# Reshaping a nanobody's interface with a DUF317 protein

The nanobody in this study covered a patch of loops and short helical stretches on a DUF317 domain-containing protein from Streptacidiphilus. A tryptophan and several prolines gave that surface its nonpolar footholds, and acidic side chains offered partners for hydrogen bonds and salt bridges. Every structure and binding effect described here was predicted by computation, not measured.

Target sequence: MLTDHEATAVLDLITRRGWAVVATPDGNVHGTSPDGRIYLAWLPEDPSAWSRGIIWDLHVRPEHGPGWRQEFGPDTPSTAVAAFLAALLAPVA

Starting nanobody: QVQLQESGGGLVQPGGSLRLSCAASGSVSSIRATGWYRQPPGKQREWVATITSRGGTAYADSVKGRFAISRDNAKNTVYLQMNDLKPEDTAVYYCNARRLGSESWGQGTQVTVSS

This is the structural model for those sequences.
Amino acid sequence: MLTDHEATAVLDLITRRGWAVVATPDGNVHGTSPDGRIYLAWLPEDPSAWSRGIIWDLHVRPEHGPGWRQEFGPDTPSTAVAAFLAALLAPVA
Amino acid sequence: QVQLQESGGGLVQPGGSLRLSCAASGSVSSIRATGWYRQPPGKQREWVATITSRGGTAYADSVKGRFAISRDNAKNTVYLQMNDLKPEDTAVYYCNARRLGSESWGQGTQVTVSS
Repeated sequence: MLTDHEATAVLDLITRRGWAVVATPDGNVHGTSPDGRIYLAWLPEDPSAWSRGIIWDLHVRPEHGPGWRQEFGPDTPSTAVAAFLAALLAPVA
Repeated sequence: QVQLQESGGGLVQPGGSLRLSCAASGSVSSIRATGWYRQPPGKQREWVATITSRGGTAYADSVKGRFAISRDNAKNTVYLQMNDLKPEDTAVYYCNARRLGSESWGQGTQVTVSS
């Protein structure tokens, strides 16, 4: 599964978590977490993203501390992106 | 699994026009984005323009308004129309096809803009 680069694993994860998910007419997908603190985009139809070597764009606004972002390129396996998100969404010990 | 063949380069005077072609064969239905890049003499390769499978386009600032990228899906060919050419546009132009998890490059075609 490290060779799967399609968005399905990631989109299924956020859908199961109740995110608001919108596919735009240009073919990109945007998700926002229920608390509004996390935004994720899948950008297969964004030519500027392709020119920068990215396809996933993640923005996090934690309740405490500064906001941050993470990008992933088209060569990153989707299961690795999903694992990153799953770890981010896990309860803090 | 995607092969790219470029054509249309040449010598042109400043202010002139050329159209580059990038014909794709092989697993063409899997291509998500096709781009043009160029390598000027003595410089690193730089991005020029990209078209996505659904037709979105983006351009480097140095070529906006002068270059137009387009696609003919029936021919699996992407074009770069280059107008108002300047000496700084002189470069080897490369076509690139991106899929999720892989990419392919063409062989390059020389464009020379000189008086």

Residues are numbered sequentially along each chain, not by an antibody scheme. At the start, the binder's CDR2 lay across target residues E45 to S48, while CDR1 and CDR3 met at target W50. Binder R32 and R98 formed salt bridges with target E6 and D75, respectively, and W47 of the binder's framework rested on target S51.

## 1. R32I and R54M

The first design swapped R to I at position 32 in CDR1 and R to M at position 54 in CDR2. The mutations were predicted to compromise affinity severely. R32 had paired with target E6 and leaned on W50, while R54 had lain against target G27 and E45. The variant could not be placed reliably, so its contacts were unknown. Removing two positive charges from beside an acidic surface was a plausible cause.

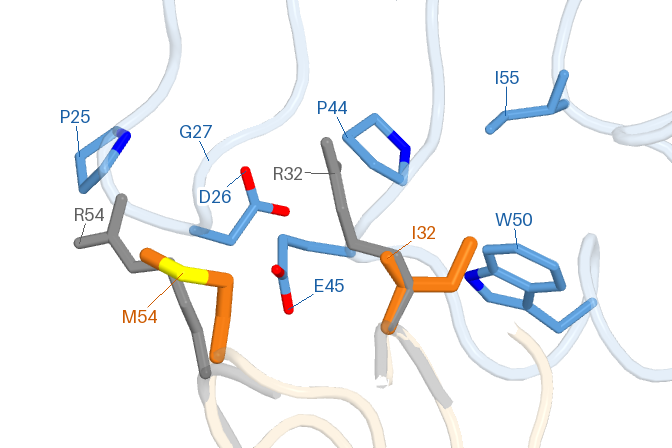
R32I and R54M laid onto the earlier pose near target G27, E45 and W50, with old side chains gray, new ones orange and target residues blue. The close-ups each come from a single predicted structure, whose polar contacts are dashed; some don't hold up in repeat predictions, and the text doesn't count them.

## 2. T57E and A58S

This design swapped T to E at position 57 and A to S at position 58, both in CDR2. Its modelled interaction lost much strength against the running best. Position 57 still only grazed target P47. S58 kept alanine's contact with P47 and hydrogen-bonded to target S48, and binder R32 gained a salt bridge with target E45. These contacts did not explain the loss, though the acidic target may have repelled the added glutamate.

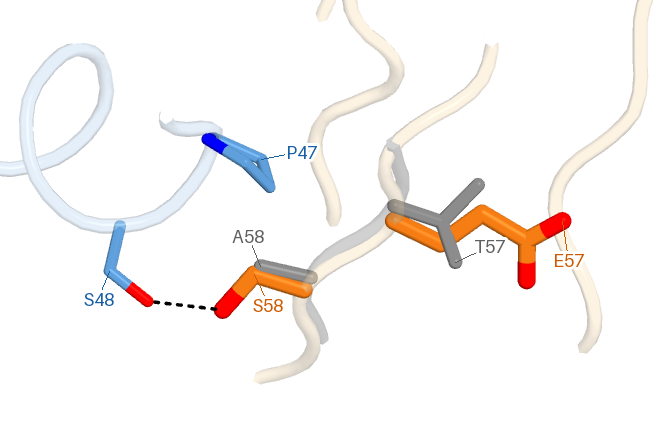
T57E and A58S beside target P47 and S48.

## 3. R98V and G101F

Within the binder's CDR3, changing R to V at position 98 and G to F at position 101 sharply decreased predicted affinity. R98 had reached across target W50 and P74 to D75, and the backbone of G101 had hydrogen-bonded to that of P74. No dependable pose emerged. Valine lacks arginine's reach and charge, and phenylalanine restricts a backbone that glycine leaves flexible, so either swap could have contributed.

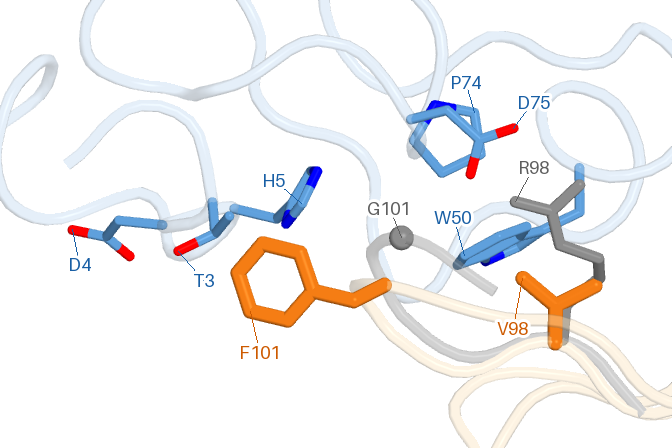
R98V and G101F laid onto the earlier pose near target H5, W50, P74 and D75.

## 4. T52R and L100V

Here the swaps were T to R at position 52 in CDR2 and L to V at position 100 in CDR3. Together they were predicted to compromise affinity badly. T52 had hydrogen-bonded to target E45 and nestled against D46 and P47, while L100 had touched target H5, E6 and W50. The new arrangement was uncertain. Arginine may have been too large for its site, or valine too short.

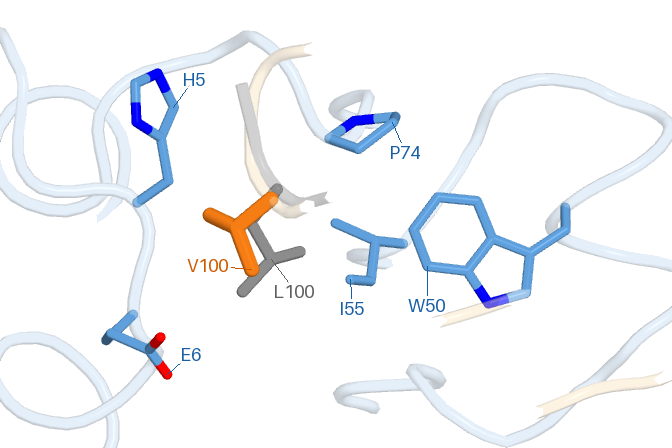
L100V laid onto the earlier pose near target H5, E6 and W50.

## 5. R98Y

With a single swap, R to Y at position 98, the computed interaction became far weaker than that of the running best. The model could not settle on a complex. Tyrosine can lie against tryptophan or proline, but it cannot replace the salt bridge to target D75, and its rigid ring may have fitted poorly along target W50 and P74.

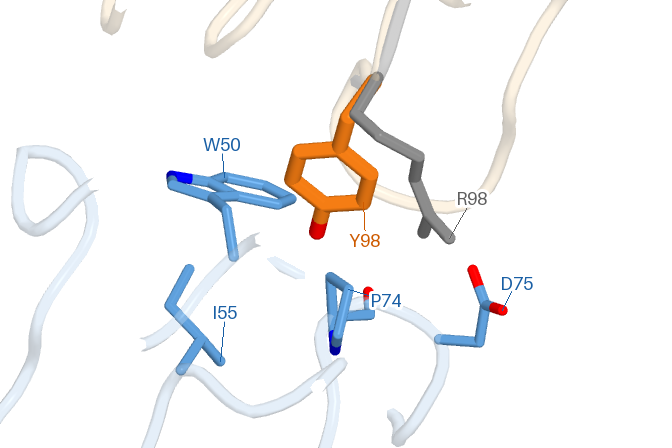
R98Y laid onto the earlier pose near target W50, P74 and D75.

## 6. R32K and S102N

Changing R to K at position 32 and S to N at position 102 left the binder's predicted affinity about the same, and neither swap was carried forward. K32 stayed against target W50 but made no salt bridge with E6. In CDR3, position 102 only brushed target D75 before and after. That particular salt bridge therefore seemed dispensable, at least while position 32 stayed long and positive.

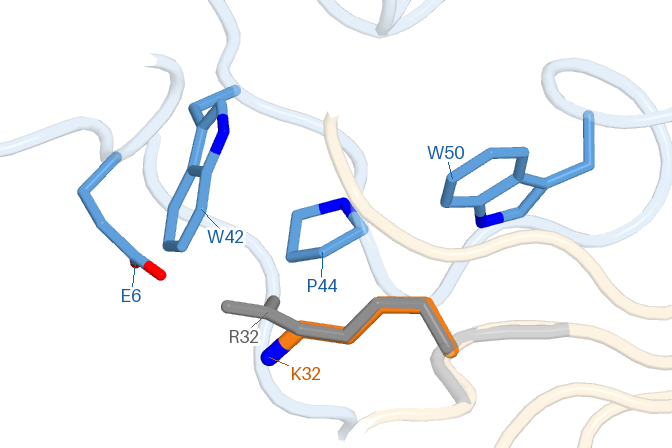
R32K among target E6, W42, P44 and W50.

## 7. R32L and A58F

This design swapped R to L at position 32 and A to F at position 58. The mutations greatly compromised predicted affinity, and no trustworthy pose was found. Leucine removed the charge that had faced target E6, while phenylalanine put a large ring where a methyl group had met target P47 and S48. Lost attraction and crowding were both possible explanations.

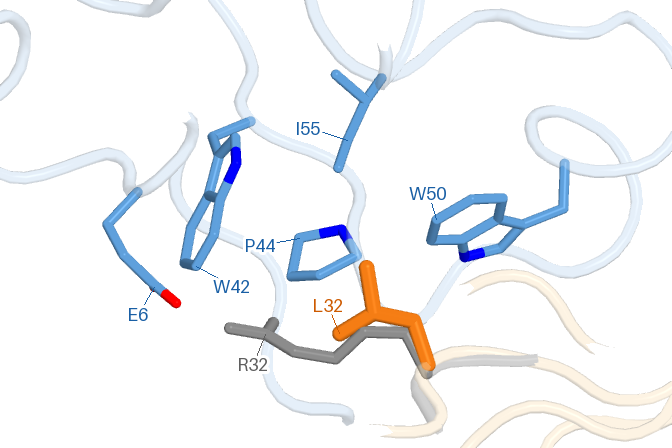
R32L laid onto the earlier pose near target E6, P44 and W50.

## 8. A58V

The variant with A to V at position 58 lost a great deal of predicted strength against the running best. Valine kept contact with target P47 but lost S48. Elsewhere, binder S53 lost its backbone hydrogen bond to target E45, R54 left target G27, and L100 left target W50. Such scattered losses suggested that a little extra bulk here shifted the whole nanobody.

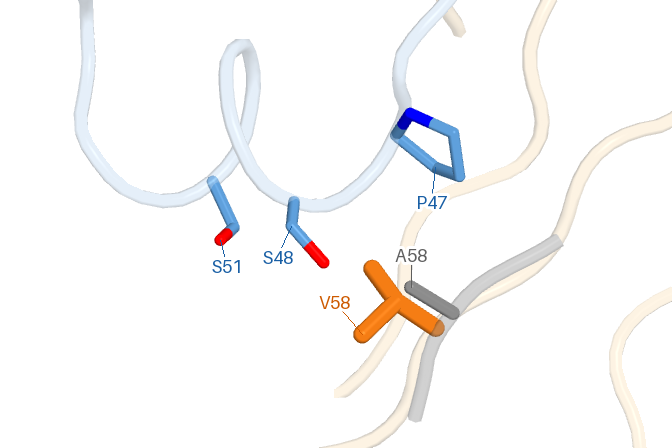
A58V beside target P47, S48 and S51.

## 9. T57N and L100K

Within the binder, swapping T to N at position 57 and L to K at position 100 decreased computed affinity steeply. The variant had no reliable placement. T57 had scarcely reached target P47, whereas L100 had sat against target H5, E6 and W50. Burying a charge in that partly aromatic site may have been costly despite the nearby glutamate, although the two swaps were not separated.

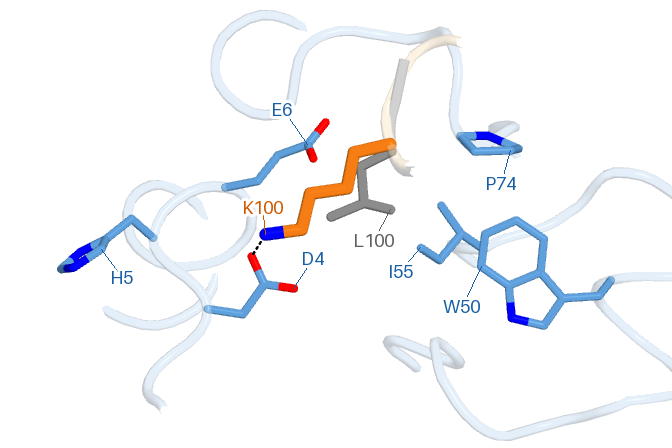
L100K near target H5, E6, W50 and I55.

## 10. R99Y

The swap of R to Y at position 99 in CDR3 was predicted to compromise affinity. Both side chains made only glancing contact with target W50 and P74, so the contacts offered no explanation. An indirect effect on the loop was possible, since this residue sat between two that did engage the target.

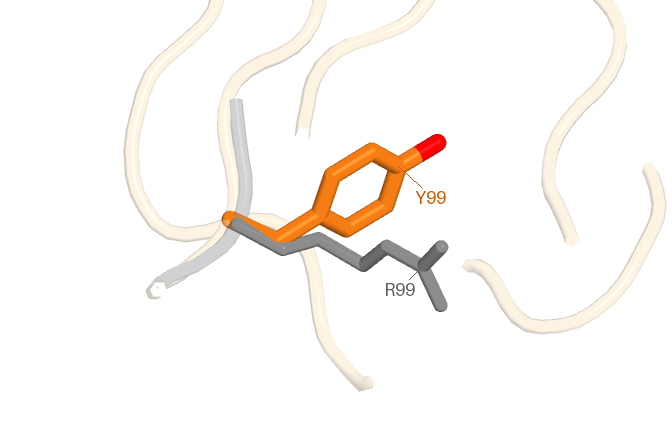
R99Y, with no target residue close enough to be drawn.

## 11. S53K

This design swapped S to K at position 53 in CDR2. Its predicted interaction gained strength, and it became the running best. Serine had hydrogen-bonded to target E45 through both backbone and side chain, yet lysine hardly touched it. Binder T52 also lost contact with target D46, and L100 with target W50. The contacts did not account for the gain, which may have come from longer-range attraction to the acidic surface.

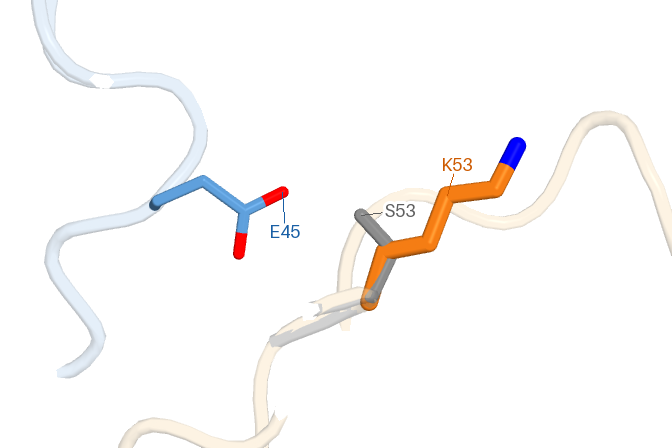
S53K beside target E45.

## 12. R54K and G101K

With K53 carried forward, changing R to K at position 54 and G to K at position 101 greatly decreased predicted affinity. K54 held on to target E45 and met D26, but gave up arginine's contact with G27 and its hydrogen bond to the P25 backbone. K101 kept the backbone bond to target P74 and formed a salt bridge with E6, while binder R32 lost its own bridge to E6 and L100 lost target H5. Added positive charge apparently could not offset a disturbed fit.

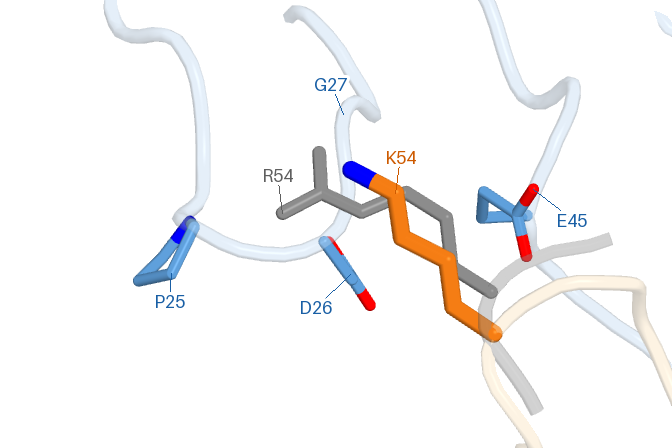
R54K near target P25, D26, G27 and E45.

## 13. R54H

Swapping R to H at position 54 compromised modelled affinity. Histidine kept the backbone hydrogen bond to target E45 and added one from its side chain, but no longer reached target P25 or G27. Binder A58 also slipped off target S48. Arginine's long, positive side chain seemed to be worth more here than another bond to E45.

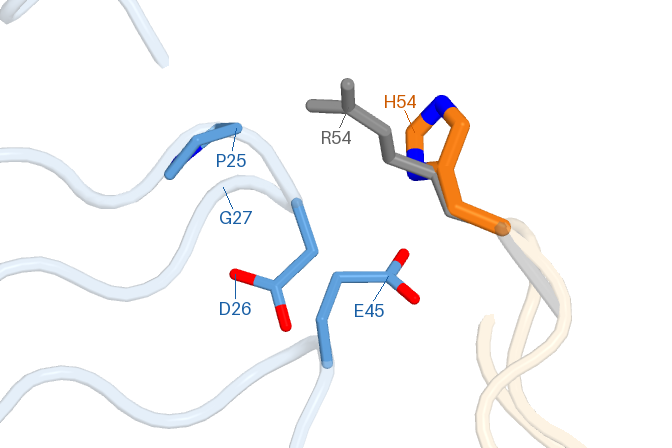
R54H near target P25, D26, G27 and E45.

## 14. R32F

The interaction made by the variant with F in place of R at position 32 was predicted to lose strength against the running best. The ring lay against target W50 and added contact with P44, but the salt bridge to E6 disappeared. Lysine had been tolerated without that bridge, which suggested that positive charge or flexibility mattered more than extra nonpolar contact.

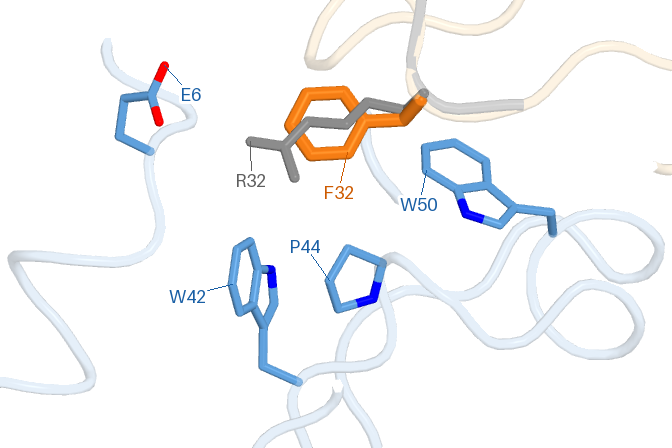
R32F among target E6, W42, P44 and W50.

## 15. R98S

Within the binder, the change of R to S at position 98 decreased expected affinity. In the model of the running best, R98 rested only on target W50, and serine kept that contact, so a broken salt bridge could not be blamed. Binder L100 did lose target H5. Arginine may have helped to position CDR3 or supplied general attraction to the acidic surface.

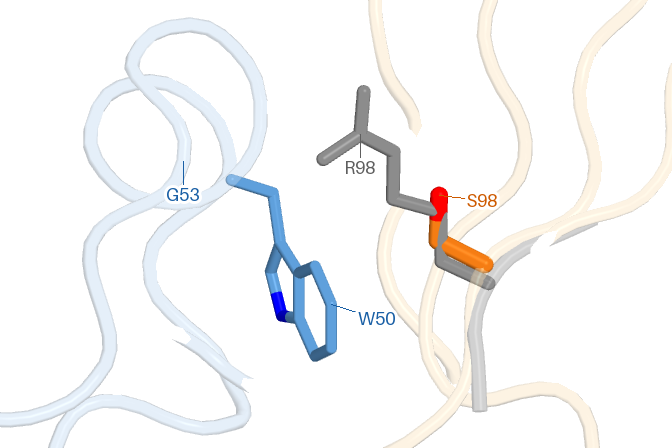
R98S beside target W50 and G53.

## 16. A33W and G101H

This design swapped A to W at position 33 in CDR1 and G to H at position 101 in CDR3. The mutations were predicted to compromise affinity heavily, and the complex could not be modelled with confidence. A33 had sat against target W50, and G101 had bonded to the backbone of target P74. Rings at either site could have blocked that close approach.

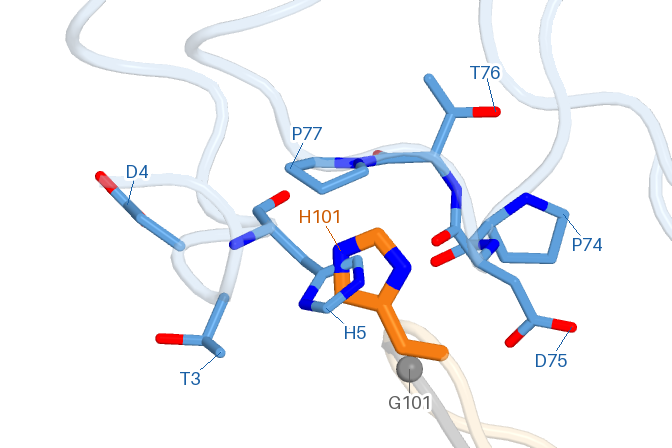
G101H laid onto the earlier pose near target H5, P74 and D75.

## 17. R32I and G101A

After swaps of R to I at position 32 and G to A at position 101, the computed interaction fell far below the running best in strength. No convincing pose remained. Isoleucine removed the charge facing target E6, and alanine may have strained the backbone that bonded to target P74. The share of each swap was unknown.

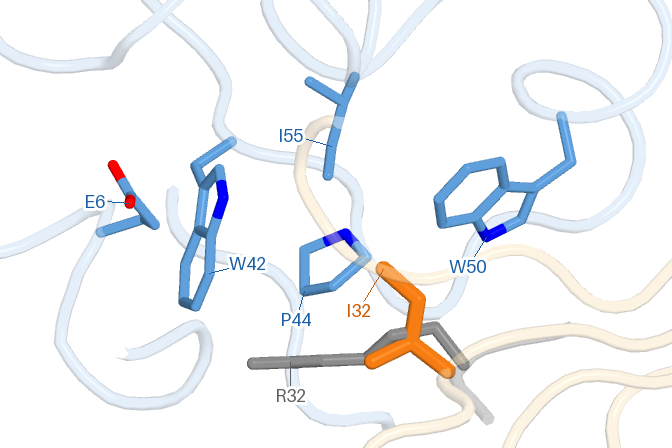
R32I near target E6, W42, P44 and W50.

## 18. T52V and R99N

Changing T to V at position 52 and R to N at position 99 increased the binder's predicted affinity, and both swaps joined K53 in the running best. Valine, similar in shape to threonine but nonpolar, gave up the hydrogen bond to target E45, stayed against E45 and P47, and reached W50. N99 remained at the fringe of target W50 and P74, while binder L100 gained contact with P74. Better nonpolar packing was a reasonable inference, but neither swap was tested alone.

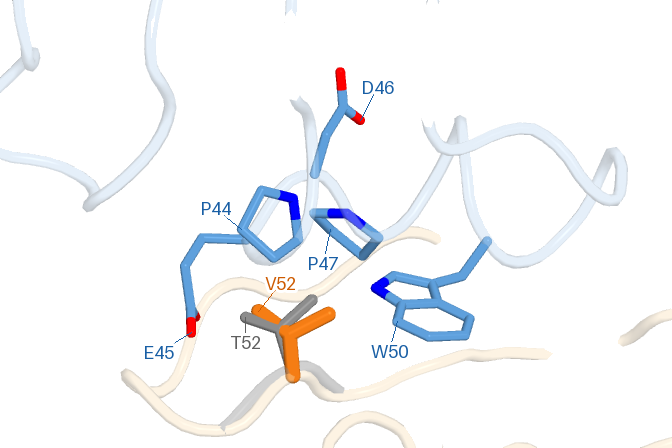
T52V beside target E45, P47 and W50.

## 19. A33G and L100N

This design swapped A to G at position 33 and L to N at position 100. The mutations severely compromised predicted affinity and left the pose unresolved. Glycine removed the methyl group that had met target W50. Asparagine put a polar amide where leucine had by now been touching target H5, E6, W42, I55 and P74. Either swap could have cost nonpolar packing.

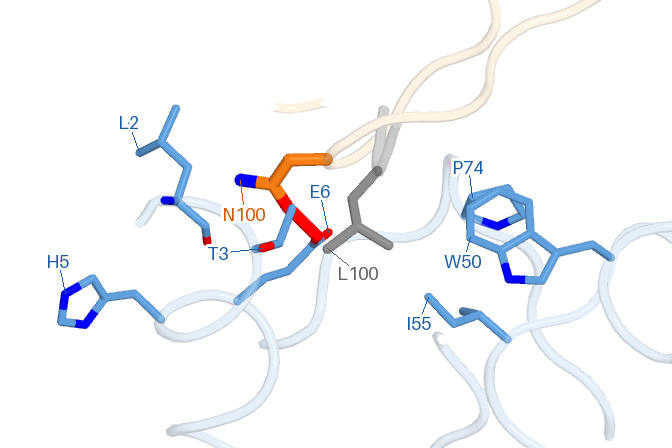
L100N near target H5, E6, I55 and P74.

## What the predictions favored

Design 18 was the best overall. It carried T52V, S53K and R99N, had a confidently modelled interface, and was predicted to bind far better than the starting nanobody.

Final sequence: QVQLQESGGGLVQPGGSLRLSCAASGSVSSIRATGWYRQPPGKQREWVATIVKRGGTAYADSVKGRFAISRDNAKNTVYLQMNDLKPEDTAVYYCNARNLGSESWGQGTQVTVSS

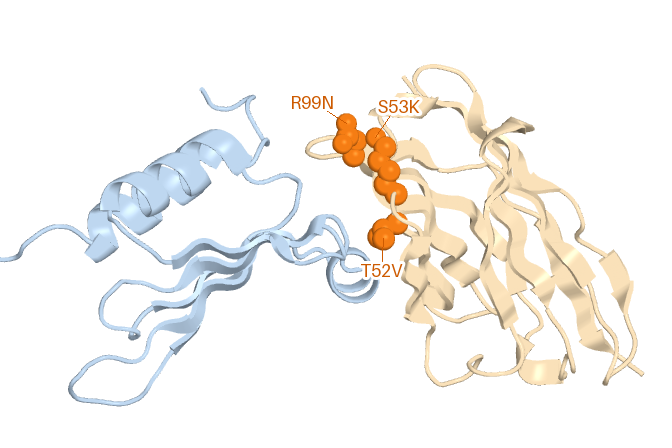
The final complex, with the target pale blue, the binder pale orange and the side chains changed by T52V, S53K and R99N as orange spheres.

The predictions favored a close nonpolar fit around target P47 and W50. Binder A33, T50, V52 and A58 supplied it with compact side chains, supported by framework W47 on target S51. In CDR3, L100 filled the site lined by target H5, E6, W42, I55 and P74, and the backbone of G101 hydrogen-bonded to target P74 and D75.

Around that core, the models preferred long, positive side chains on the binder: R32 by target E6, R54 by target G27 and E45, and R98 by target W50 and D75. Lysine was tolerated at position 32 and helped at position 53, the only gain traced to a single swap.

The predictions argued against removing the positive charge at binder positions 32, 54 or 98, enlarging A58, or placing tyrosine at 99. Replacing A33, L100 or G101 also fared poorly, as did arginine at 52 and glutamate at 57, though these were tried only in paired swaps. Extra hydrogen bonds were a poor guide to predicted affinity, which appeared to depend more on a snug core with positive charge at its edges.